# Designing a nanobody against N-acetylglucosamine-induced protein 1

The target is N-acetylglucosamine-induced protein 1 from Debaryomycetaceae.

Target sequence: MTIQPKVKTGGPFTWSQIQQIVNANQLESFARSEEQYYKYQNFKHDLSTNGITINDHVLKDELQWKPNDIRHQSSTPSPPEYSTSQPQDLIFYNPDDIKIIYNKFPYYFEDSVVHLCIWSKLTIPNDVNSTVGDISPLTKQIIERYLQKTFIDKGISKQDLVWFRNWSSLQSIRSVSHIHVLLHNVDNSFITKLIGTSGTTLTLDDYKELLE

Starting nanobody, numbered sequentially along the chain: QVQLQESGGGLVQPGGSLRLSCAASGLTFDNVIMGWFRQAPGKEREFVAMIRWSDGLADYADSVKGRFTISRDNGKNTVYLQMDSLKPEDTAVYYCAAIYRPDDDDDDDDFEMSWGQGTQVTVSS

Predicted starting complex, target first:
Amino acid sequence: MTIQPKVKTGGPFTWSQIQQIVNANQLESFARSEEQYYKYQNFKHDLSTNGITINDHVLKDELQWKPNDIRHQSSTPSPPEYSTSQPQDLIFYNPDDIKIIYNKFPYYFEDSVVHLCIWSKLTIPNDVNSTVGDISPLTKQIIERYLQKTFIDKGISKQDLVWFRNWSSLQSIRSVSHIHVLLHNVDNSFITKLIGTSGTTLTLDDYKELLE
Amino acid sequence: QVQLQESGGGLVQPGGSLRLSCAASGLTFDNVIMGWFRQAPGKEREFVAMIRWSDGLADYADSVKGRFTISRDNGKNTVYLQMDSLKPEDTAVYYCAAIYRPDDDDDDDDFEMSWGQGTQVTVSS
């Protein structure tokens, strides 16, 4: 019998618990409050009665992107000087590929935590050796460089930022790549200025340094 | 409703072998990952092995690499764990697990995990 693991009991996840879950790669442990779970289920149901999927809604209404804007790839590309990849194939490079928004139906985190999603038109590829569809060490370094430039270099403490990409082996063919970014005790004015923007994307020099 | 039934546990001497089976039902096997976890007395449940149903890609905990092999039989909806060169440290209750996305849900962040009831493996001289 399946337990309903997507509703958190016993109060919200604390910042320490969030760090522990992400560090242990126990992403299946994240859950919403009962109230938020049912709000989200009702929202998805309302969309479906109108023939709209959650992906359709996110693309059109939250991102203002078109399905044809989404580009798929199966591996993390290298910069042009080290492969046949083109600059447009580099994740987190083109500002037009990236948008930062709030997660409208966040997991049940303590009030000090803000839950953002950073969406990518260009697929964030899996490690081909990962059964669950986790990301490769190189892809992790690329994402961490982007987060460094967008948040840490702008004054956010590393201890106040946690990020993850949900395992993607189970994702639908219509999926749109995104990462979750959790910010602890961060000024709302800083966050508000980032919403709707691409943050600070990588340069070719950034990629060269990561590939050494 | 997802149901997982483990079998094949038992008592075995160090260096011996066992094969665990887990029959699964109530799943759509298009996009599922099946696996084995174990829990020794007084310890937390730990990952042992998992296999992606679609292409058979497997992953193992470092402590069992080279000794354990996970496999699946698509025709029987069954996952197996072949355990060779067993050690006393392998003594635990072994749980079958399934990781899947609920039917008709296109939320890519929304996946679930179901567990079997467990089968005891005891490695003792």

All structures and effects described here are computed predictions that no measurement has verified.

## The acidic stretch of CDR3 and the CDR2 contacts

The first mutant, Asp108→Asn in the binder's CDR3, is predicted to be inconsequential. Asp108 hydrogen-bonds to the side chain and backbone of target Ser172 and rests against Gln171 and Ser175. Asn keeps the packing but loses those bonds, which suggests that neither they nor the charge is essential. The starting design remains the parent, the best design so far, on which each mutant is built.

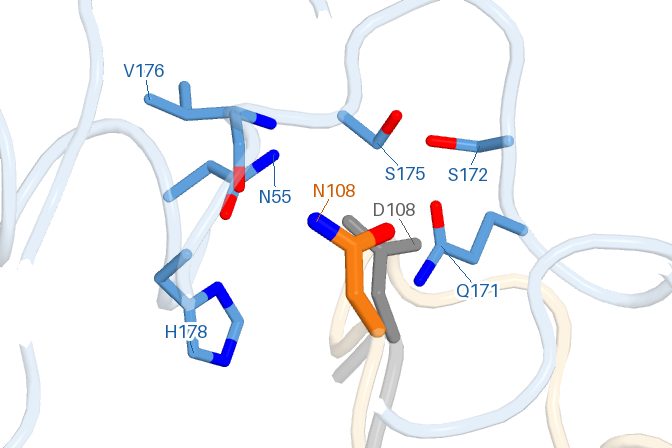
Asp108→Asn, with the old side chain gray, the new one orange, and target residues including Gln171, Ser172 and Ser175 blue. These views use one predicted model apiece and draw its polar contacts as dashes; the description keeps to bonds found in a majority of the models.

Bearing Leu57→Ile in CDR2, the binder is expected to bind less strongly. Leu57 lies against target Asn129, and its backbone hydrogen-bonds to Thr131. The mutant cannot be placed reliably, so a poor fit of isoleucine's branch near the backbone is only a possibility.

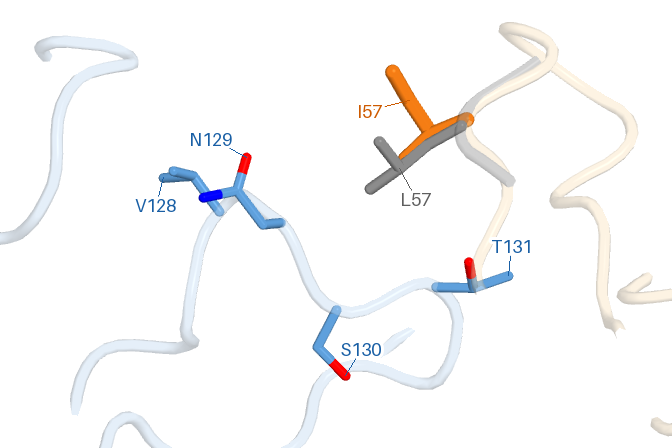
Leu57→Ile beside target Val128, Asn129, Ser130 and Thr131.

Swapped into the parent, Asp109→Pro severely impairs modelled binding. This CDR3 aspartate hydrogen-bonds to target Asn166 and to the strand residues His178 and His180. The mutant's pose is uncertain, but a proline side chain cannot make these bonds, and its ring may also distort the loop.

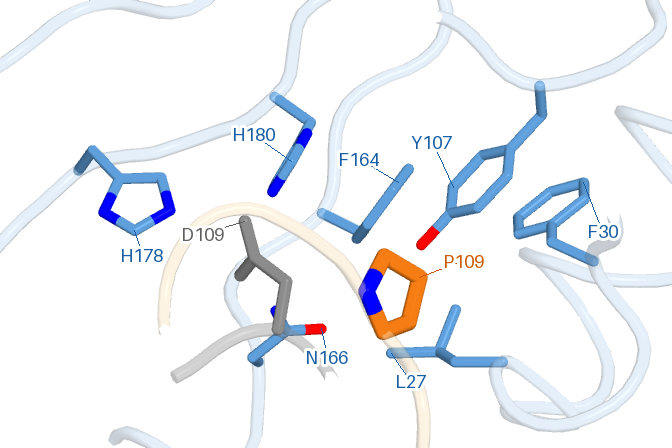
Asp109→Pro with target residues including Asn166, His178 and His180.

If Asp108→Phe is applied, predicted binding goes down. No dependable pose emerges. Since Asn is tolerated here, the space by target Gln171, Ser172 and Ser175 probably suits a small polar group better than a bulky ring.

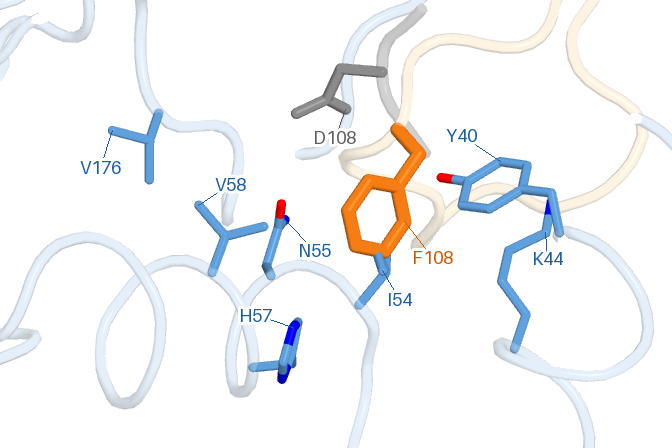
Asp108→Phe laid onto the parent's pose, near target Tyr40, Ile54, Asn55 and Val176.

With Arg52→His in CDR2, binding drops sharply in the model. Arg52 hydrogen-bonds to target Ser169 and the backbone of Ser130, bridging separate loops. Histidine may be too short to do the same, though there is no trustworthy mutant structure to confirm this.

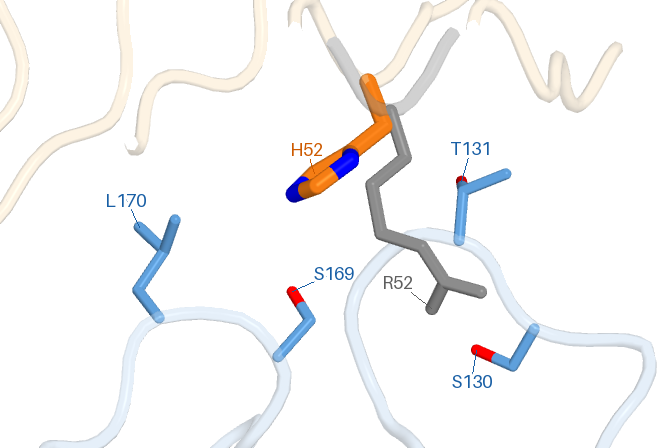
Arg52→His with target Ser130, Thr131, Ser169 and Leu170.

The double mutant Leu57→Ile/Asp110→Gly is computed to be detrimental, and its placement is unresolved. Glycine removes the CDR3 carboxylate that forms a salt bridge with target Lys44. Because Ile57 is unfavorable alone, the cost of losing that bridge is unknown.

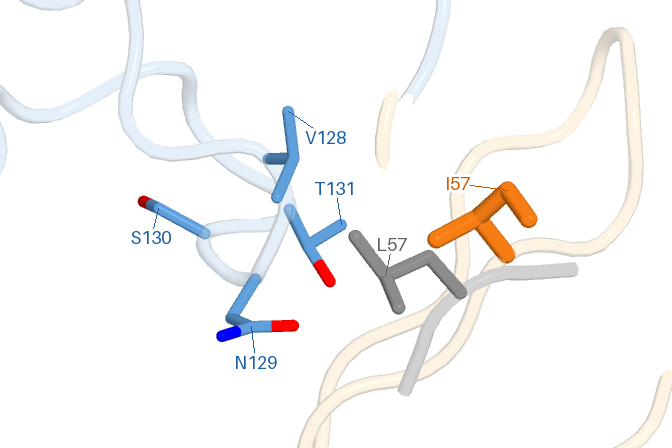
The Leu57→Ile mutation of this pair, beside target Val128 through Thr131.

Carrying Leu57→Arg/Tyr100→Ile, the binder is predicted to hold the target less tightly. A charged side chain replaces the leucine against target Asn129, while CDR3 loses a ring that only grazes target Leu170. The model settles on no clear arrangement, and either mutation could be responsible.

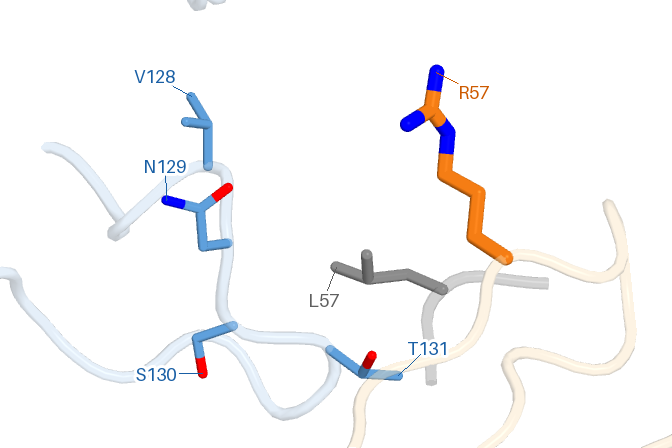
Leu57→Arg beside target Val128, Asn129, Ser130 and Thr131.

Introduced into the parent, Asp106→Gly leaves expected binding about the same. Asp106 packs against and hydrogen-bonds to target Thr53, and also bonds to the backbone of Ile54. Glycine instead uses its own backbone to bond to target Asn55, so this CDR3 side chain appears dispensable.

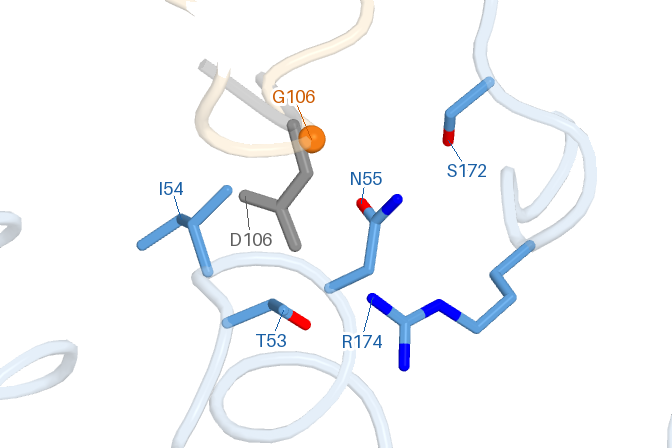
Asp106→Gly with target residues including Thr53, Ile54 and Asn55.

If the binder takes Arg52→Gln/Leu57→Phe, computed binding falls. Glutamine lacks the reach and charge that arginine brings to target Ser130 and Ser169, and phenylalanine adds bulk where leucine meets Asn129. Either could disturb CDR2, but the mutant's contacts are too uncertain to say.

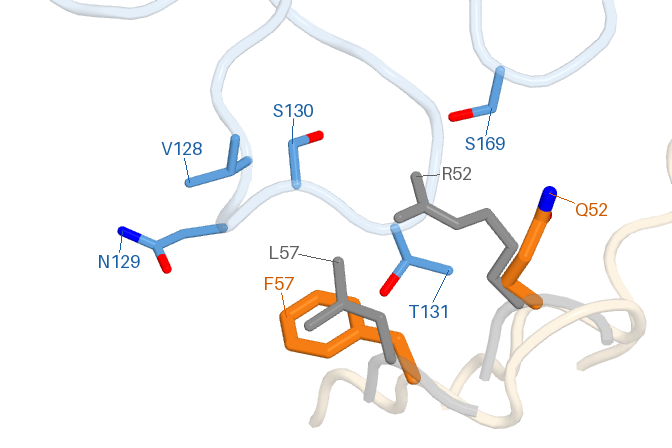
Arg52→Gln/Leu57→Phe with target Val128 through Thr131 and Ser169.

## Around target Trp167, Leu170 and Thr131

With Asp106→Gln/Phe111→Trp, binding holds steady in the model. Gln106 gives up the aspartate's hydrogen bonds and only brushes target Thr53 and nearby residues. Binder Phe111 packs against target Glu28 and Trp167 and makes a backbone hydrogen bond to Lys6, whereas Trp111 lies against Trp167 and Leu170. Keeping an aromatic contact with Trp167 may explain the tolerance.

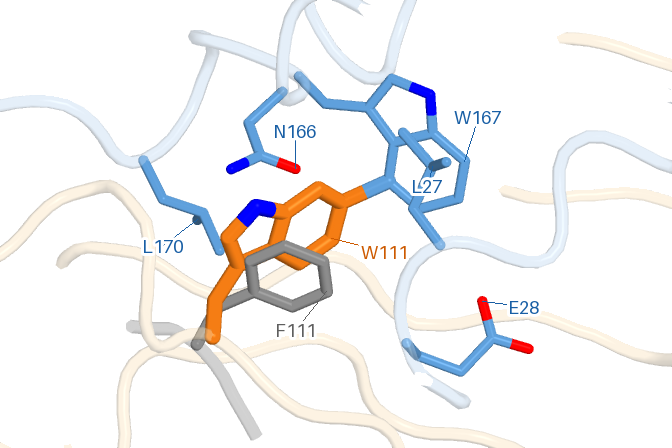
Phe111→Trp with target residues including Glu28, Trp167 and Leu170.

The Asn31→Lys mutant in CDR1 is predicted to be neutral. It trades packing against target Leu170 for a hydrogen bond to the backbone of Gln171. Elsewhere, binder Asp107 gains contact with target Ile54, and the backbone of binder Asp109 bonds to target Tyr107. These additions bring no evident net benefit, and the parent stays.

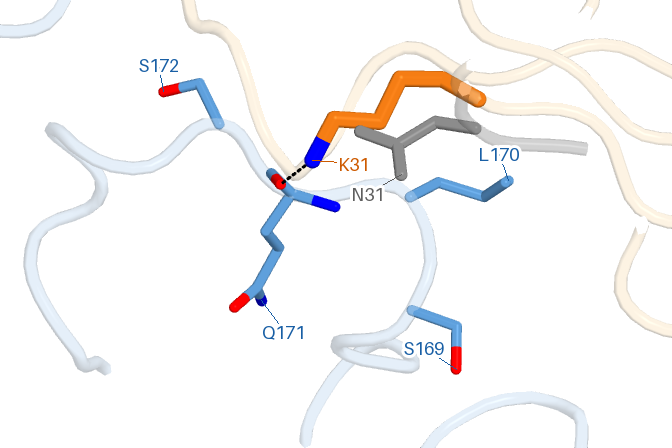
Asn31→Lys beside target Ser169, Leu170, Gln171 and Ser172.

Bearing Leu57→Ile/Glu112→Gly, the binder is expected to bind more weakly. Ile57 loses leucine's contact with target Asn129 and its backbone bond to Thr131, and binder Met50 also loses its packing against Thr131. In CDR3, Arg101 and Asp107 gain contacts with target Ser172 and Ile54, respectively, while position 112 has no stable partner before or after. A loosened CDR2 is the likely cause, consistent with Ile57 alone.

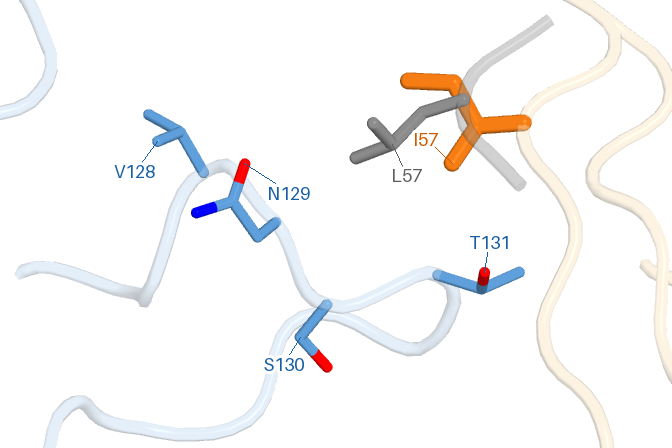
Leu57→Ile next to the target stretch from Val128 to Thr131.

Placed in the parent, Tyr100→Val/Phe111→Tyr greatly impairs predicted binding and leaves the pose undetermined. The added hydroxyl may fit poorly where Phe111 meets target Glu28 and Trp167. Alternatively, binder Tyr100 may support the shape of CDR3 despite scarcely reaching target Leu170. This pair cannot distinguish the two explanations.

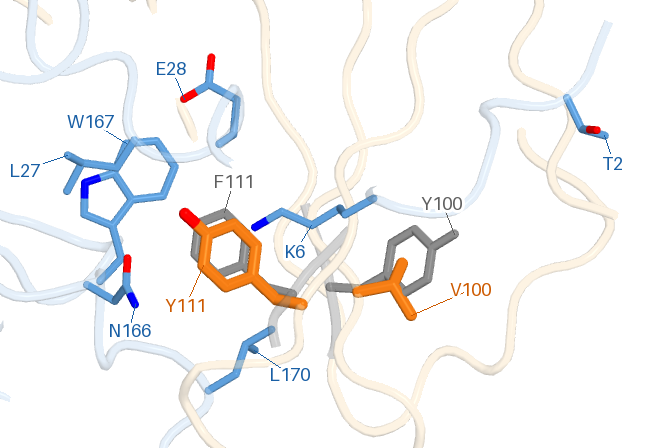
Tyr100→Val/Phe111→Tyr with target residues including Lys6, Glu28, Trp167 and Leu170.

If Met50→Leu is made in CDR2, modelled binding goes up. Methionine touches target Thr131 and Val132, while leucine keeps only Thr131, and binder Ile99 gains packing against target Trp167. The shorter, less flexible hydrophobic side chain may let the surrounding interface settle better, although its own contacts do not explain the gain. This mutant becomes the parent.

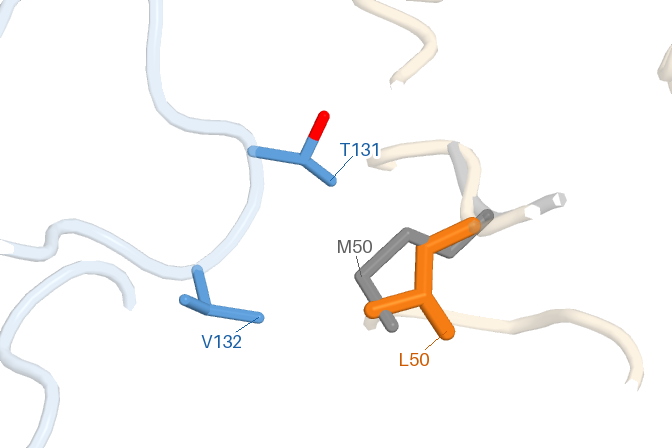
Met50→Leu beside target Thr131 and Val132.

With Val32→Phe/Arg101→Tyr added to the Leu50 parent, binding rises greatly in the model. Position 32 in CDR1 only skims target Leu170 with either side chain. Tyr101 in CDR3 keeps arginine's packing against Leu170 but loses the hydrogen bond to its backbone. Elsewhere, binder Asp59 gains a hydrogen bond to the backbone of target Thr131, and binder Asp106 exchanges its bond to target Thr53 for a salt bridge with Arg174. The rings may seat the loops better around the hydrophobic Leu170, but neither can be credited alone. Both are kept.

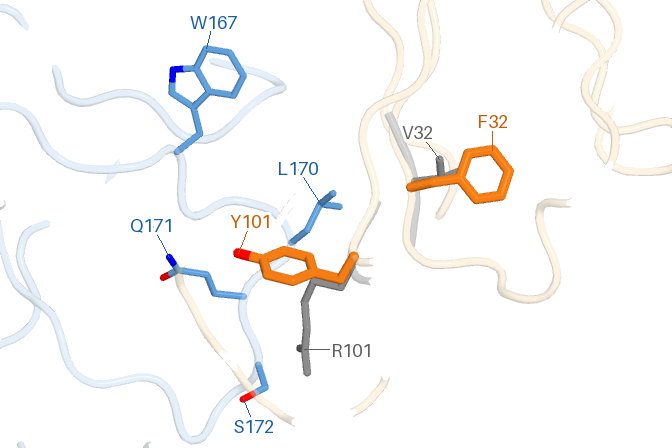
Val32→Phe/Arg101→Tyr with target Trp167, Leu170, Gln171 and Ser172.

## The interface as a whole

The best design carries Val32→Phe/Met50→Leu/Arg101→Tyr. It is predicted to bind far better than the starting nanobody, and its interface is modelled with moderate confidence.

Final sequence: QVQLQESGGGLVQPGGSLRLSCAASGLTFDNFIMGWFRQAPGKEREFVALIRWSDGLADYADSVKGRFTISRDNGKNTVYLQMDSLKPEDTAVYYCAAIYYPDDDDDDDDFEMSWGQGTQVTVSS

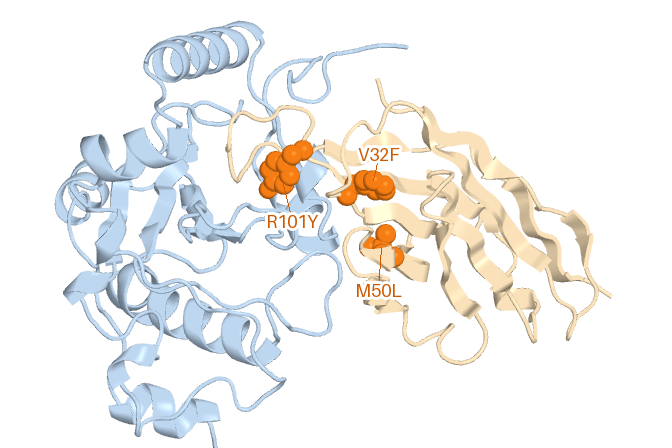
The final complex, with the target pale blue, the binder pale orange and the mutated side chains as orange spheres.

The predictions favor an acidic CDR3 facing the target's polar and basic residues. Binder Asp109 bonds to target Asn166, His178 and His180, while binder Asp105, Asp107 and Asp110 pair with target Lys44. Binder position 108 suits a small polar side chain, 106 tolerates Gly or Gln, and 111 accepts Phe or Trp against target Trp167.

Around target Thr131, Ser169 and Leu170, the predictions favor a binder with leucine at 50 and 57, the long hydrogen-bond donor Arg52, and Phe32 together with Tyr101. Binder Ile33 and Asp59 also contact this surface, though no mutant tests them.

The mutations predicted to be worth avoiding are Pro109, Phe108, His52 and Ile57. Replacing Tyr100 or introducing Tyr111, Gln52, Arg57 or Phe57 also calls for caution, although that evidence comes only from double mutants.